# Substitutions in a minibinder against a PhyR protein

The target is a PhyR sigma4 domain-containing protein from Xaviernesmea, and the sequence used here may represent just one domain of it. The binding site is a largely helical surface in its N-terminal portion, where hydrophobic side chains lie among polar and charged ones.

Target sequence: MHPAADSQNFMKDLVALLPRLRRFAMTLCPSAKAADEMVGAVSLRALAHGQPAADIRLDAWVYRLMRALRQESLVLAPESQSIEAAARIIPLPSGSSAAFLLVNVEKFSYEVAADILGIPHEAVMRQVAEARMSFAAQETKTFEKRA

Starting design, a 66-residue minibinder: SVAAIALKIFQAYLRLGGPKMSEEDAERMIDAILAVFFDDKDSEEYKKARRQMLKAYKRYKRRYRR

Predicted complex (target, then binder):
């Protein structure tokens, strides 16, 4: 990275990604606070790295960084005990919700989503299907829930 | 807090491109970052975070003014 204009474009592109990064982080983290901290950590890591090679898709690359940070978090707190428990109404595997967001919301191909998540294409297809069924069940439950 | 996260992100941007960043560009970037973490730009929390980030910008510019 050398031209000043490219550096400013990189920064603008990263700032523009922040809302999308937050949505992705929410699929990976148990709370909004944890997701916001992850968005901060990913942003710092991407800025420290600098602009990736011109042939690398920036958004997919940053999403890969976020998935990598999620894995680091799990290693650093290996019995991150009781994670799924009482969190949200969704004890979904973070991969299933993440896969659904990448494919159905972000409109990435299954191949790009698989690359982001670091899993086989077939696993992405399976996780998207699982998440779709789980979201449908939760939407019905939330809609029907009485005070 | 989300304000602290927003400030850290902005400070990292300042280190990367700050010498060339005009105050107008800084304000646009600050508001873009804050919009991610705050639902209401009229809230006192938003305004406080915004002031802190502008203060960081001005300290940075003073240090690297040329």
């Amino acid at each position: 990275m050398h031209p000043a204009a490219d550096s400013q474009n990189f920064m603008k592109d990263l700032v523009a990604l922040l809302p999308r990064l937050r949505r992705f982080a929410m699929t990976l983290c148990p709370s909004a606070k944890a997701a916001d901290e992850m968005v901060g950590a990913v942003s710092l890591r991407a800025l420290a790295h600098g602009q990736p090679a011109a042939d690398i898709r920036l958004d997919a690359w940053v999403y890969r960084l976020m998935r990598a940070l999620r894995q680091e978090s799990l290693v650093l707190a290996p019995e991150s005990q009781s994670i799924e428990a009482a969190a949200r109404i969704i004890p979904l595997p973070s991969g299933s919700s993440a896969a659904f967001l990448l494919v159905n919301v972000e409109k990435f191909s299954y191949e790009v989503a698989a690359d982001i998540l670091g899993i086989p294409h077939e696993a992405v297809m399976r996780q998207v299907a699982e998440a779709r069924m789980s979201f449908a069940a939760q939407e019905t439950k939330t809609f029907e829930k009485r005070a | 807090s989300v304000a602290a996260i927003a400030l850290k992100i902005f400070q990292a941007y300042l280190r990367l491109g700050g010498p060339k960043m005009s105050e107008e560009d800084a304000e646009r970037m600050i508001d873009a970052i804050l919009a991610v973490f705050f639902d209401d730009k009229d809230s006192e929390e938003y305004k406080k975070a915004r002031r802190q980030m502008l203060k960081a910008y001005k300290r940075y510019k003073r240090r690297y003014r040329r």

Every structure and every effect on binding described here is a computer prediction, not a measurement.

In the starting model, the binder's first helix sets Ile5 against the target's Asp36 and Glu37, Ile9 against Gly40 and Ser43, and Tyr13 and Leu16 near Met11. Its second helix brings Met29 to the target's Val15 and Val36 to Leu18, Pro19 and Arg22. Each mutant is built on the best design so far and compared with it.

## Mutant 1: F37T

F37T gives a large predicted loss. The binder's Phe37, in helix 2, rests on the target's Asp36 and Val39, whereas the threonine mutant cannot be placed on the target with confidence. A small polar side chain probably cannot replace the broad packing surface of the ring. Phe37 stays.

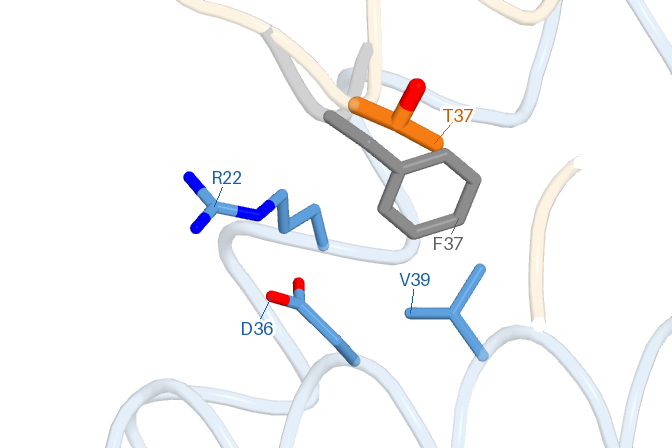
F37T, overlaid on the earlier design's pose near target Arg22, Asp36 and Val39, with the old side chain gray, the new one orange and target residues blue. These views use one predicted model apiece and draw its polar contacts as dashes; a bond that most other predictions lack is treated as absent in the text.

## Mutant 2: L16Y

With L16Y, the design ranks higher. Leu16 in binder helix 1 contacts the target's Phe10 and Met11. Tyrosine keeps both and extends to Ser7 and Leu47, while the binder's Met21 also settles against Met11. The larger ring appears to cover this mostly hydrophobic patch more fully, and the mutant becomes the best design so far.

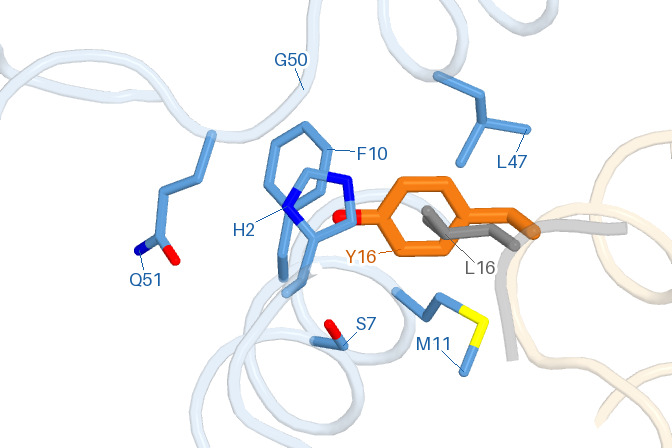
L16Y among target Ser7, Phe10, Met11 and Leu47.

## Mutant 3: I5L and F37R

Together, I5L and F37R rank far lower. No reliable bound arrangement remains to preserve the contacts of binder Ile5 with target Asp36 and Glu37, or of binder Phe37 with Asp36 and Val39. Arginine might seem a natural partner for Asp36, but it gives up the aromatic ring. That fits the F37T result, although I5L may contribute too. Both substitutions are discarded.

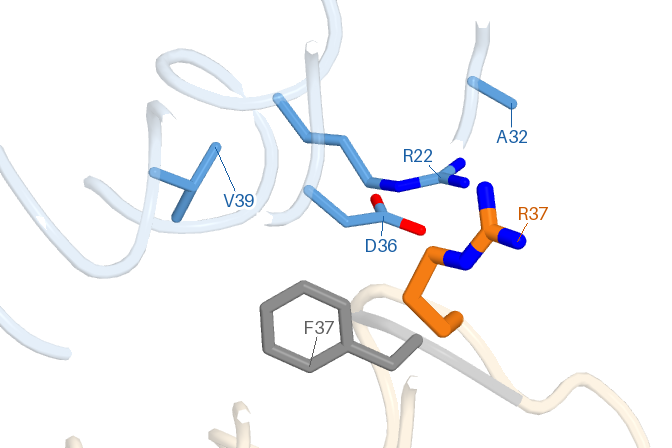
F37R, overlaid on the earlier design's pose, with target Arg22, Asp36 and Val39.

## Mutant 4: A32R and F37P

A large predicted loss follows A32R and F37P, and the binder's position again becomes uncertain. Its Ala32, in helix 2, only grazes the target's Val15, so arginine brings bulk and charge near a hydrophobic residue. Proline removes the Phe37 ring and tends to disrupt helices. Either could be responsible, and neither is kept.

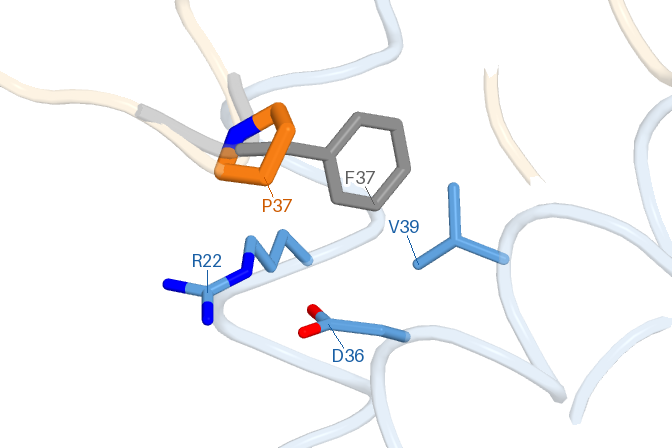
F37P, overlaid on the earlier design's pose, beside target Arg22, Asp36 and Val39.

## Mutant 5: Y16H

Y16H ranks lower. The binder's new histidine keeps the target's Met11 and Leu47 and forms a hydrogen bond to the Leu47 backbone. However, it loses Ser7 and Phe10, and the binder's Met21 slips off Met11. The hydrogen bond apparently does not repay the packing lost with a smaller, more polar ring, so Tyr16 remains.

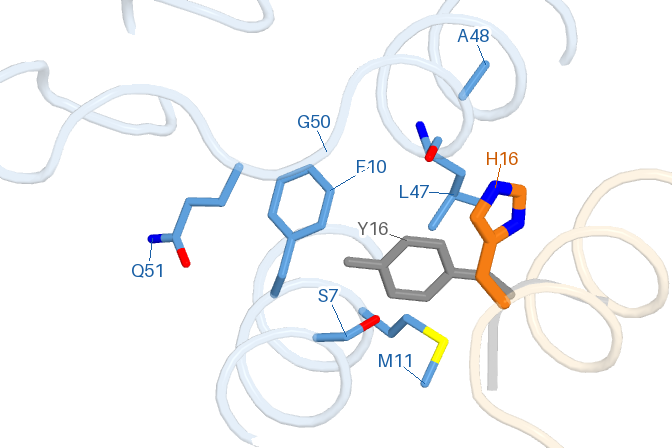
Y16H with target Ser7, Phe10, Met11 and Leu47.

## Mutant 6: I33F

For I33F, the predicted loss is large. Ile33 in binder helix 2 makes only glancing contact with the target's Leu18, yet phenylalanine here leaves no trustworthy model of the complex. The contacts do not explain this, though the rigid ring might crowd the interface or the binder's own core. Ile33 is retained.

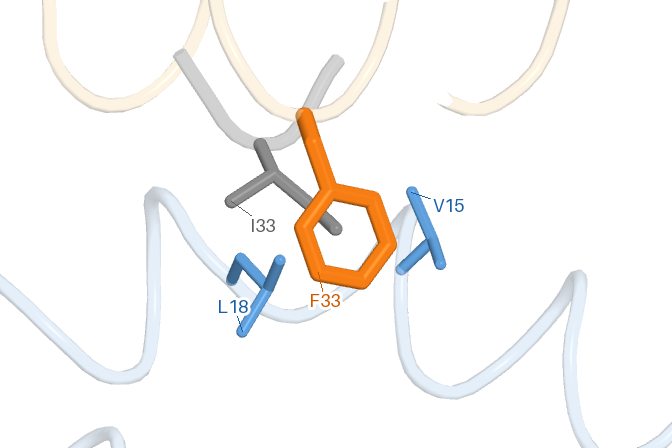
I33F near target Val15 and Leu18.

## Mutant 7: D25L

D25L brings a predicted gain. The binder's Asp25, in helix 2, scarcely reaches the target's Gln8, while leucine lies against both Gln8 and Lys12. These residues have polar tips, but their carbon stems offer a surface that probably suits leucine better than a short, charged aspartate. Leu25 joins Tyr16 in the best design so far.

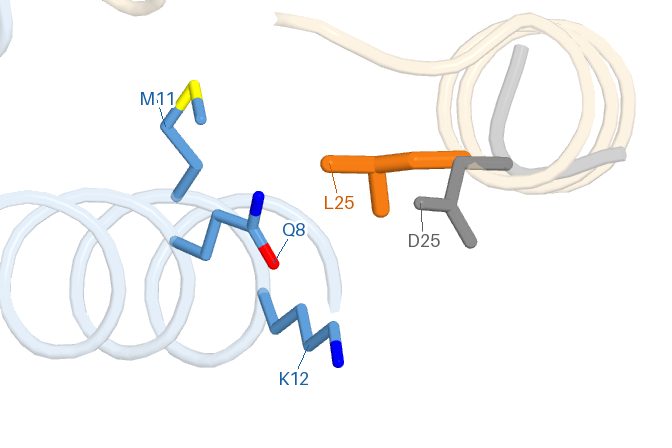
D25L beside target Gln8, Met11 and Lys12.

## Mutant 8: A12V

The A12V mutant ranks much lower. At this stage Ala12, in binder helix 1, sits against the target's Leu44, and valine adds contact with Ser43. The surroundings rearrange: binder Ile9 loses Ser43, and binder Tyr13 trades its hydrogen bond to the target's Val15 backbone for one to Ser43. The backbone of binder Val36 also gains a hydrogen bond to target Arg22.

Despite the new contacts, the extra bulk seems to push a closely fitted helix out of place. Ala12 stays.

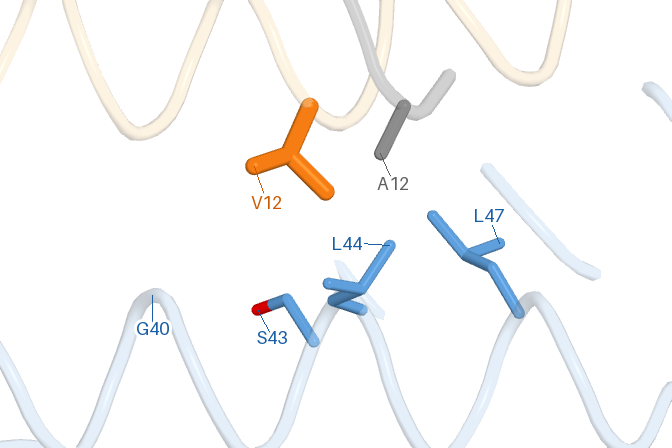
A12V with target Gly40, Ser43, Leu44 and Leu47.

## Mutant 9: I5V and A32G

Combining I5V with A32G produces a predicted loss. The shorter valine at binder position 5 keeps the target's Asp36 but no longer reaches Glu37. Glycine at position 32 skims the target's Val15 as alanine does, but generally makes helices less stable. The two effects cannot be separated, and the pair is dropped.

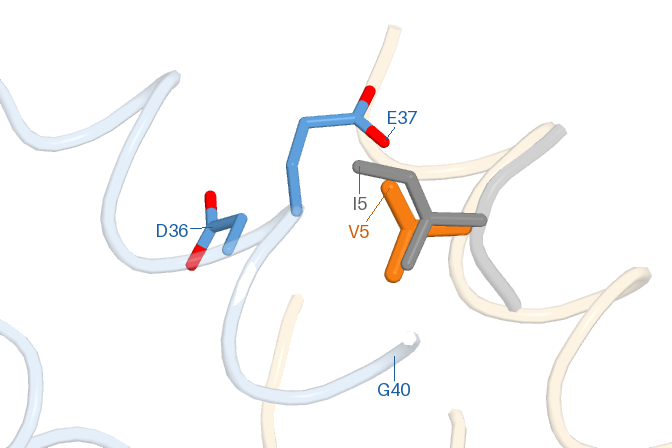
I5V near target Asp36, Glu37 and Gly40.

## Mutant 10: I5H and Y13F

I5H with Y13F ranks far lower, and the mutant finds no dependable placement. Histidine replaces the binder's aliphatic contact with target Asp36 and Glu37 by a polar ring. Binder Tyr13 lies against the target's Met11, Leu14, Val15 and Leu47, and phenylalanine lacks the hydroxyl that bonds to the Val15 backbone. This pair cannot show which change matters, and neither is carried forward.

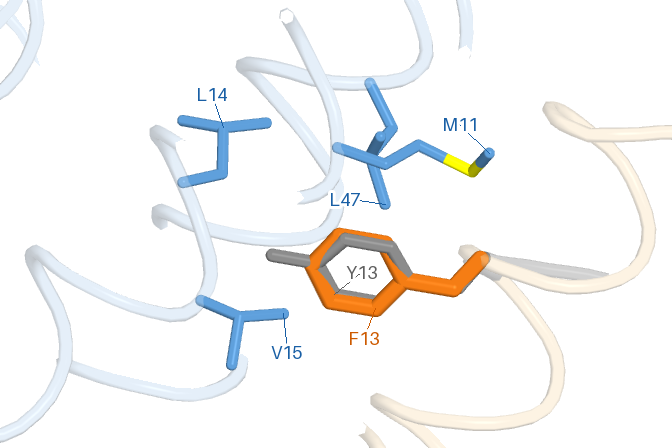
Y13F among target Met11, Leu14, Val15 and Leu47.

## Mutant 11: M21V

M21V results in a predicted loss. From the loop after helix 1, the binder's Met21 reaches the target's Met11, whereas valine merely brushes Met11 and Gln8. Both side chains are hydrophobic, so the likely difference is the length and flexibility of methionine. Met21 is kept.

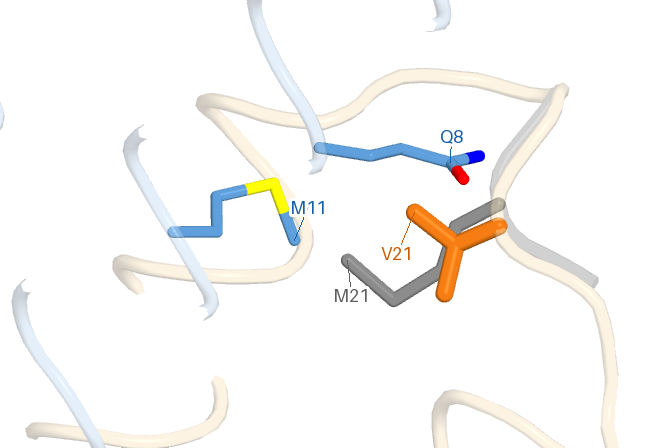
M21V beside target Gln8 and Met11.

## Mutant 12: Y13L and R28Y

The mutant carrying Y13L and R28Y ranks higher. Binder Leu13 keeps the target's Met11, Val15 and Leu47 but gives up Leu14 and the backbone hydrogen bond, so that bond is dispensable in this combination. In binder helix 2, Arg28 holds a positive charge near the target's Lys12, and the neutral tyrosine replacing it touches Lys12 only lightly.

Relief of charge repulsion, a better fit of leucine, or both could explain the predicted gain. The two substitutions enter the best design so far together.

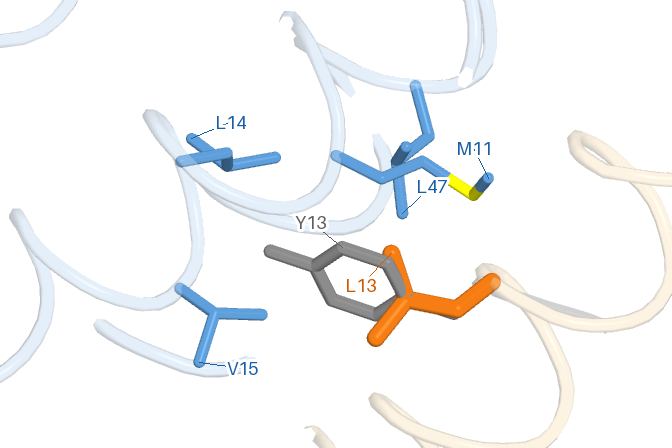
Y13L with target Met11, Leu14, Val15 and Leu47.

## Mutant 13: I5K

I5K causes a large predicted loss. Lysine looks well matched to the target's acidic Asp36 and Glu37, but it contacts only Glu37, and the binder's Ala12 comes away from the target's Leu44. The shape of isoleucine seems to matter more here than complementary charge, which is consistent with the paired mutants containing leucine, valine or histidine at this position. Ile5 remains.

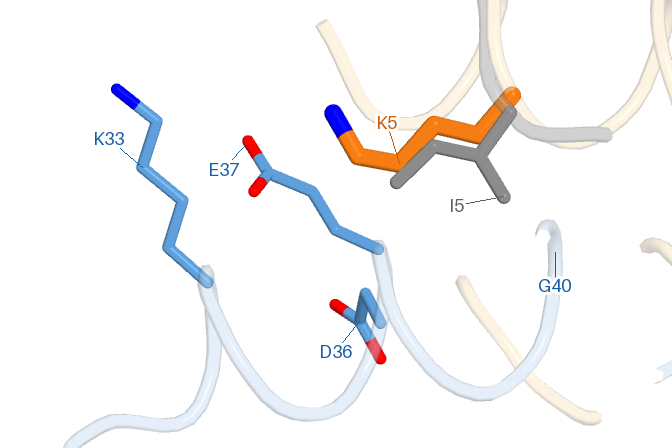
I5K near target Lys33, Asp36, Glu37 and Gly40.

## Mutant 14: K8E and A12I

With K8E and A12I, the design ranks much lower. In binder helix 1, Lys8 grazes the target's Leu44, while glutamate makes no lasting contact. Ile12 reaches both Leu44 and Leu47, but as with A12V, binder Ile9 loses target Ser43 and the Val36 backbone bonds to target Arg22. The repeated pattern suggests crowding at position 12, though the charge reversal may add to it. Both are set aside.

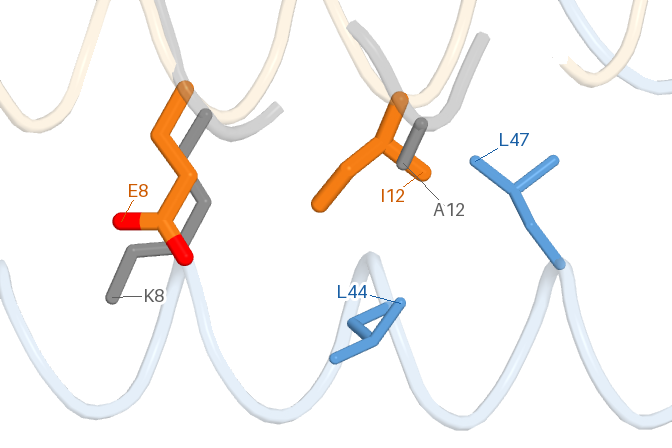
A12I and K8E with target Leu44 and Leu47.

## Mutant 15: A12M and Y16W

A12M plus Y16W gives a large predicted loss. Binder Met12 extends beyond the target's Leu44 to Leu47 and Ala48. Trp16 keeps the partners of tyrosine, which by now include Gly50, and adds a hydrogen bond to the Leu47 backbone. Elsewhere, binder Val2 gains target Asp36 and binder Met29 gains target Lys12.

These added contacts do not account for the result. Bulk at position 12 is a plausible cause, but tryptophan is not tested alone. Neither substitution is kept.

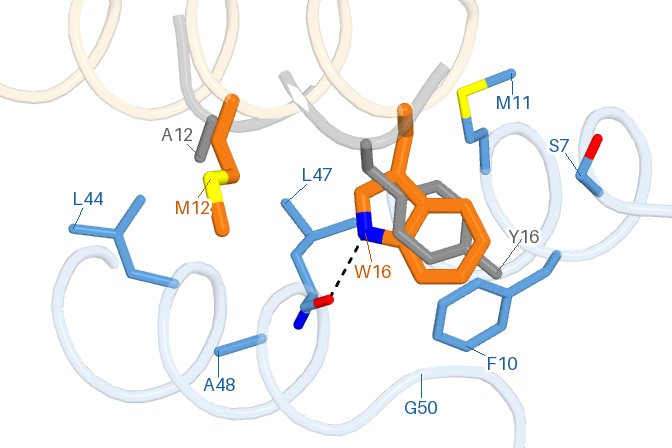
A12M and Y16W with target Phe10, Met11, Leu44, Leu47 and Ala48.

## Mutant 16: K8R

K8R leaves the ranking essentially unchanged. Like lysine, arginine at binder position 8 is long and positive and only skims the target's Leu44. This peripheral position appears to accept either, and Lys8 stays.

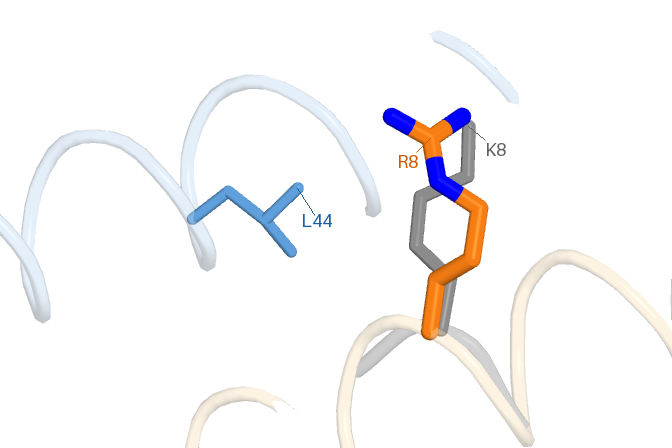
K8R beside target Leu44.

## The final design

The best design overall is mutant 12, which carries Y13L, L16Y, D25L and R28Y. It ranks far higher than the starting design, and its interface is predicted with confidence.

Final sequence: SVAAIALKIFQALLRYGGPKMSEELAEYMIDAILAVFFDDKDSEEYKKARRQMLKAYKRYKRRYRR

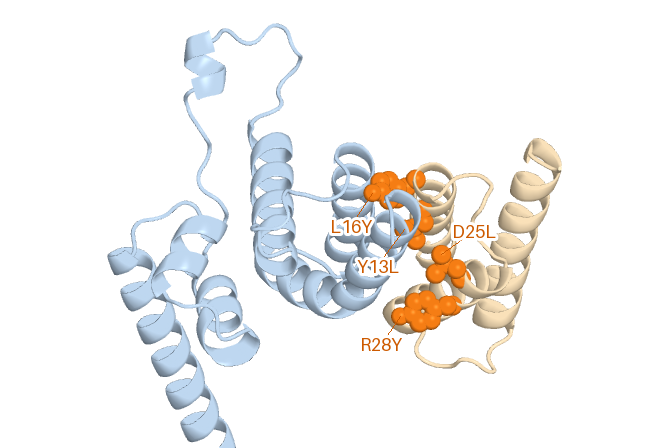
The whole final complex, with the target pale blue, the binder pale orange and side chains that differ from the start as orange spheres.

## What this target wants from a binder

The predictions favor broad hydrophobic coverage around the target's Phe10, Met11, Val15 and Leu47. The binder supplies this with a large ring at Tyr16, a long side chain at Met21, and aliphatic packing from Leu13, Met29 and Ile33. Leu25 extends the coverage to the target's Gln8 and Lys12. Beside Lys12, neutral Tyr28 is favored, though only tested together with Leu13.

Along the target's stretch from Asp36 to Leu44, the models favor a close fit, with binder Ile5 and Phe37 against the acidic end and a small Ala12 against Leu44. Binder Ile9 and Val36 also support the modelled interface but are never varied.

The predictions argue against enlarging position 12, putting phenylalanine at 33, shortening Met21, or giving up Ile5 or Phe37 in pursuit of charge pairing. On this surface, an extra contact or hydrogen bond is no guarantee of a predicted gain.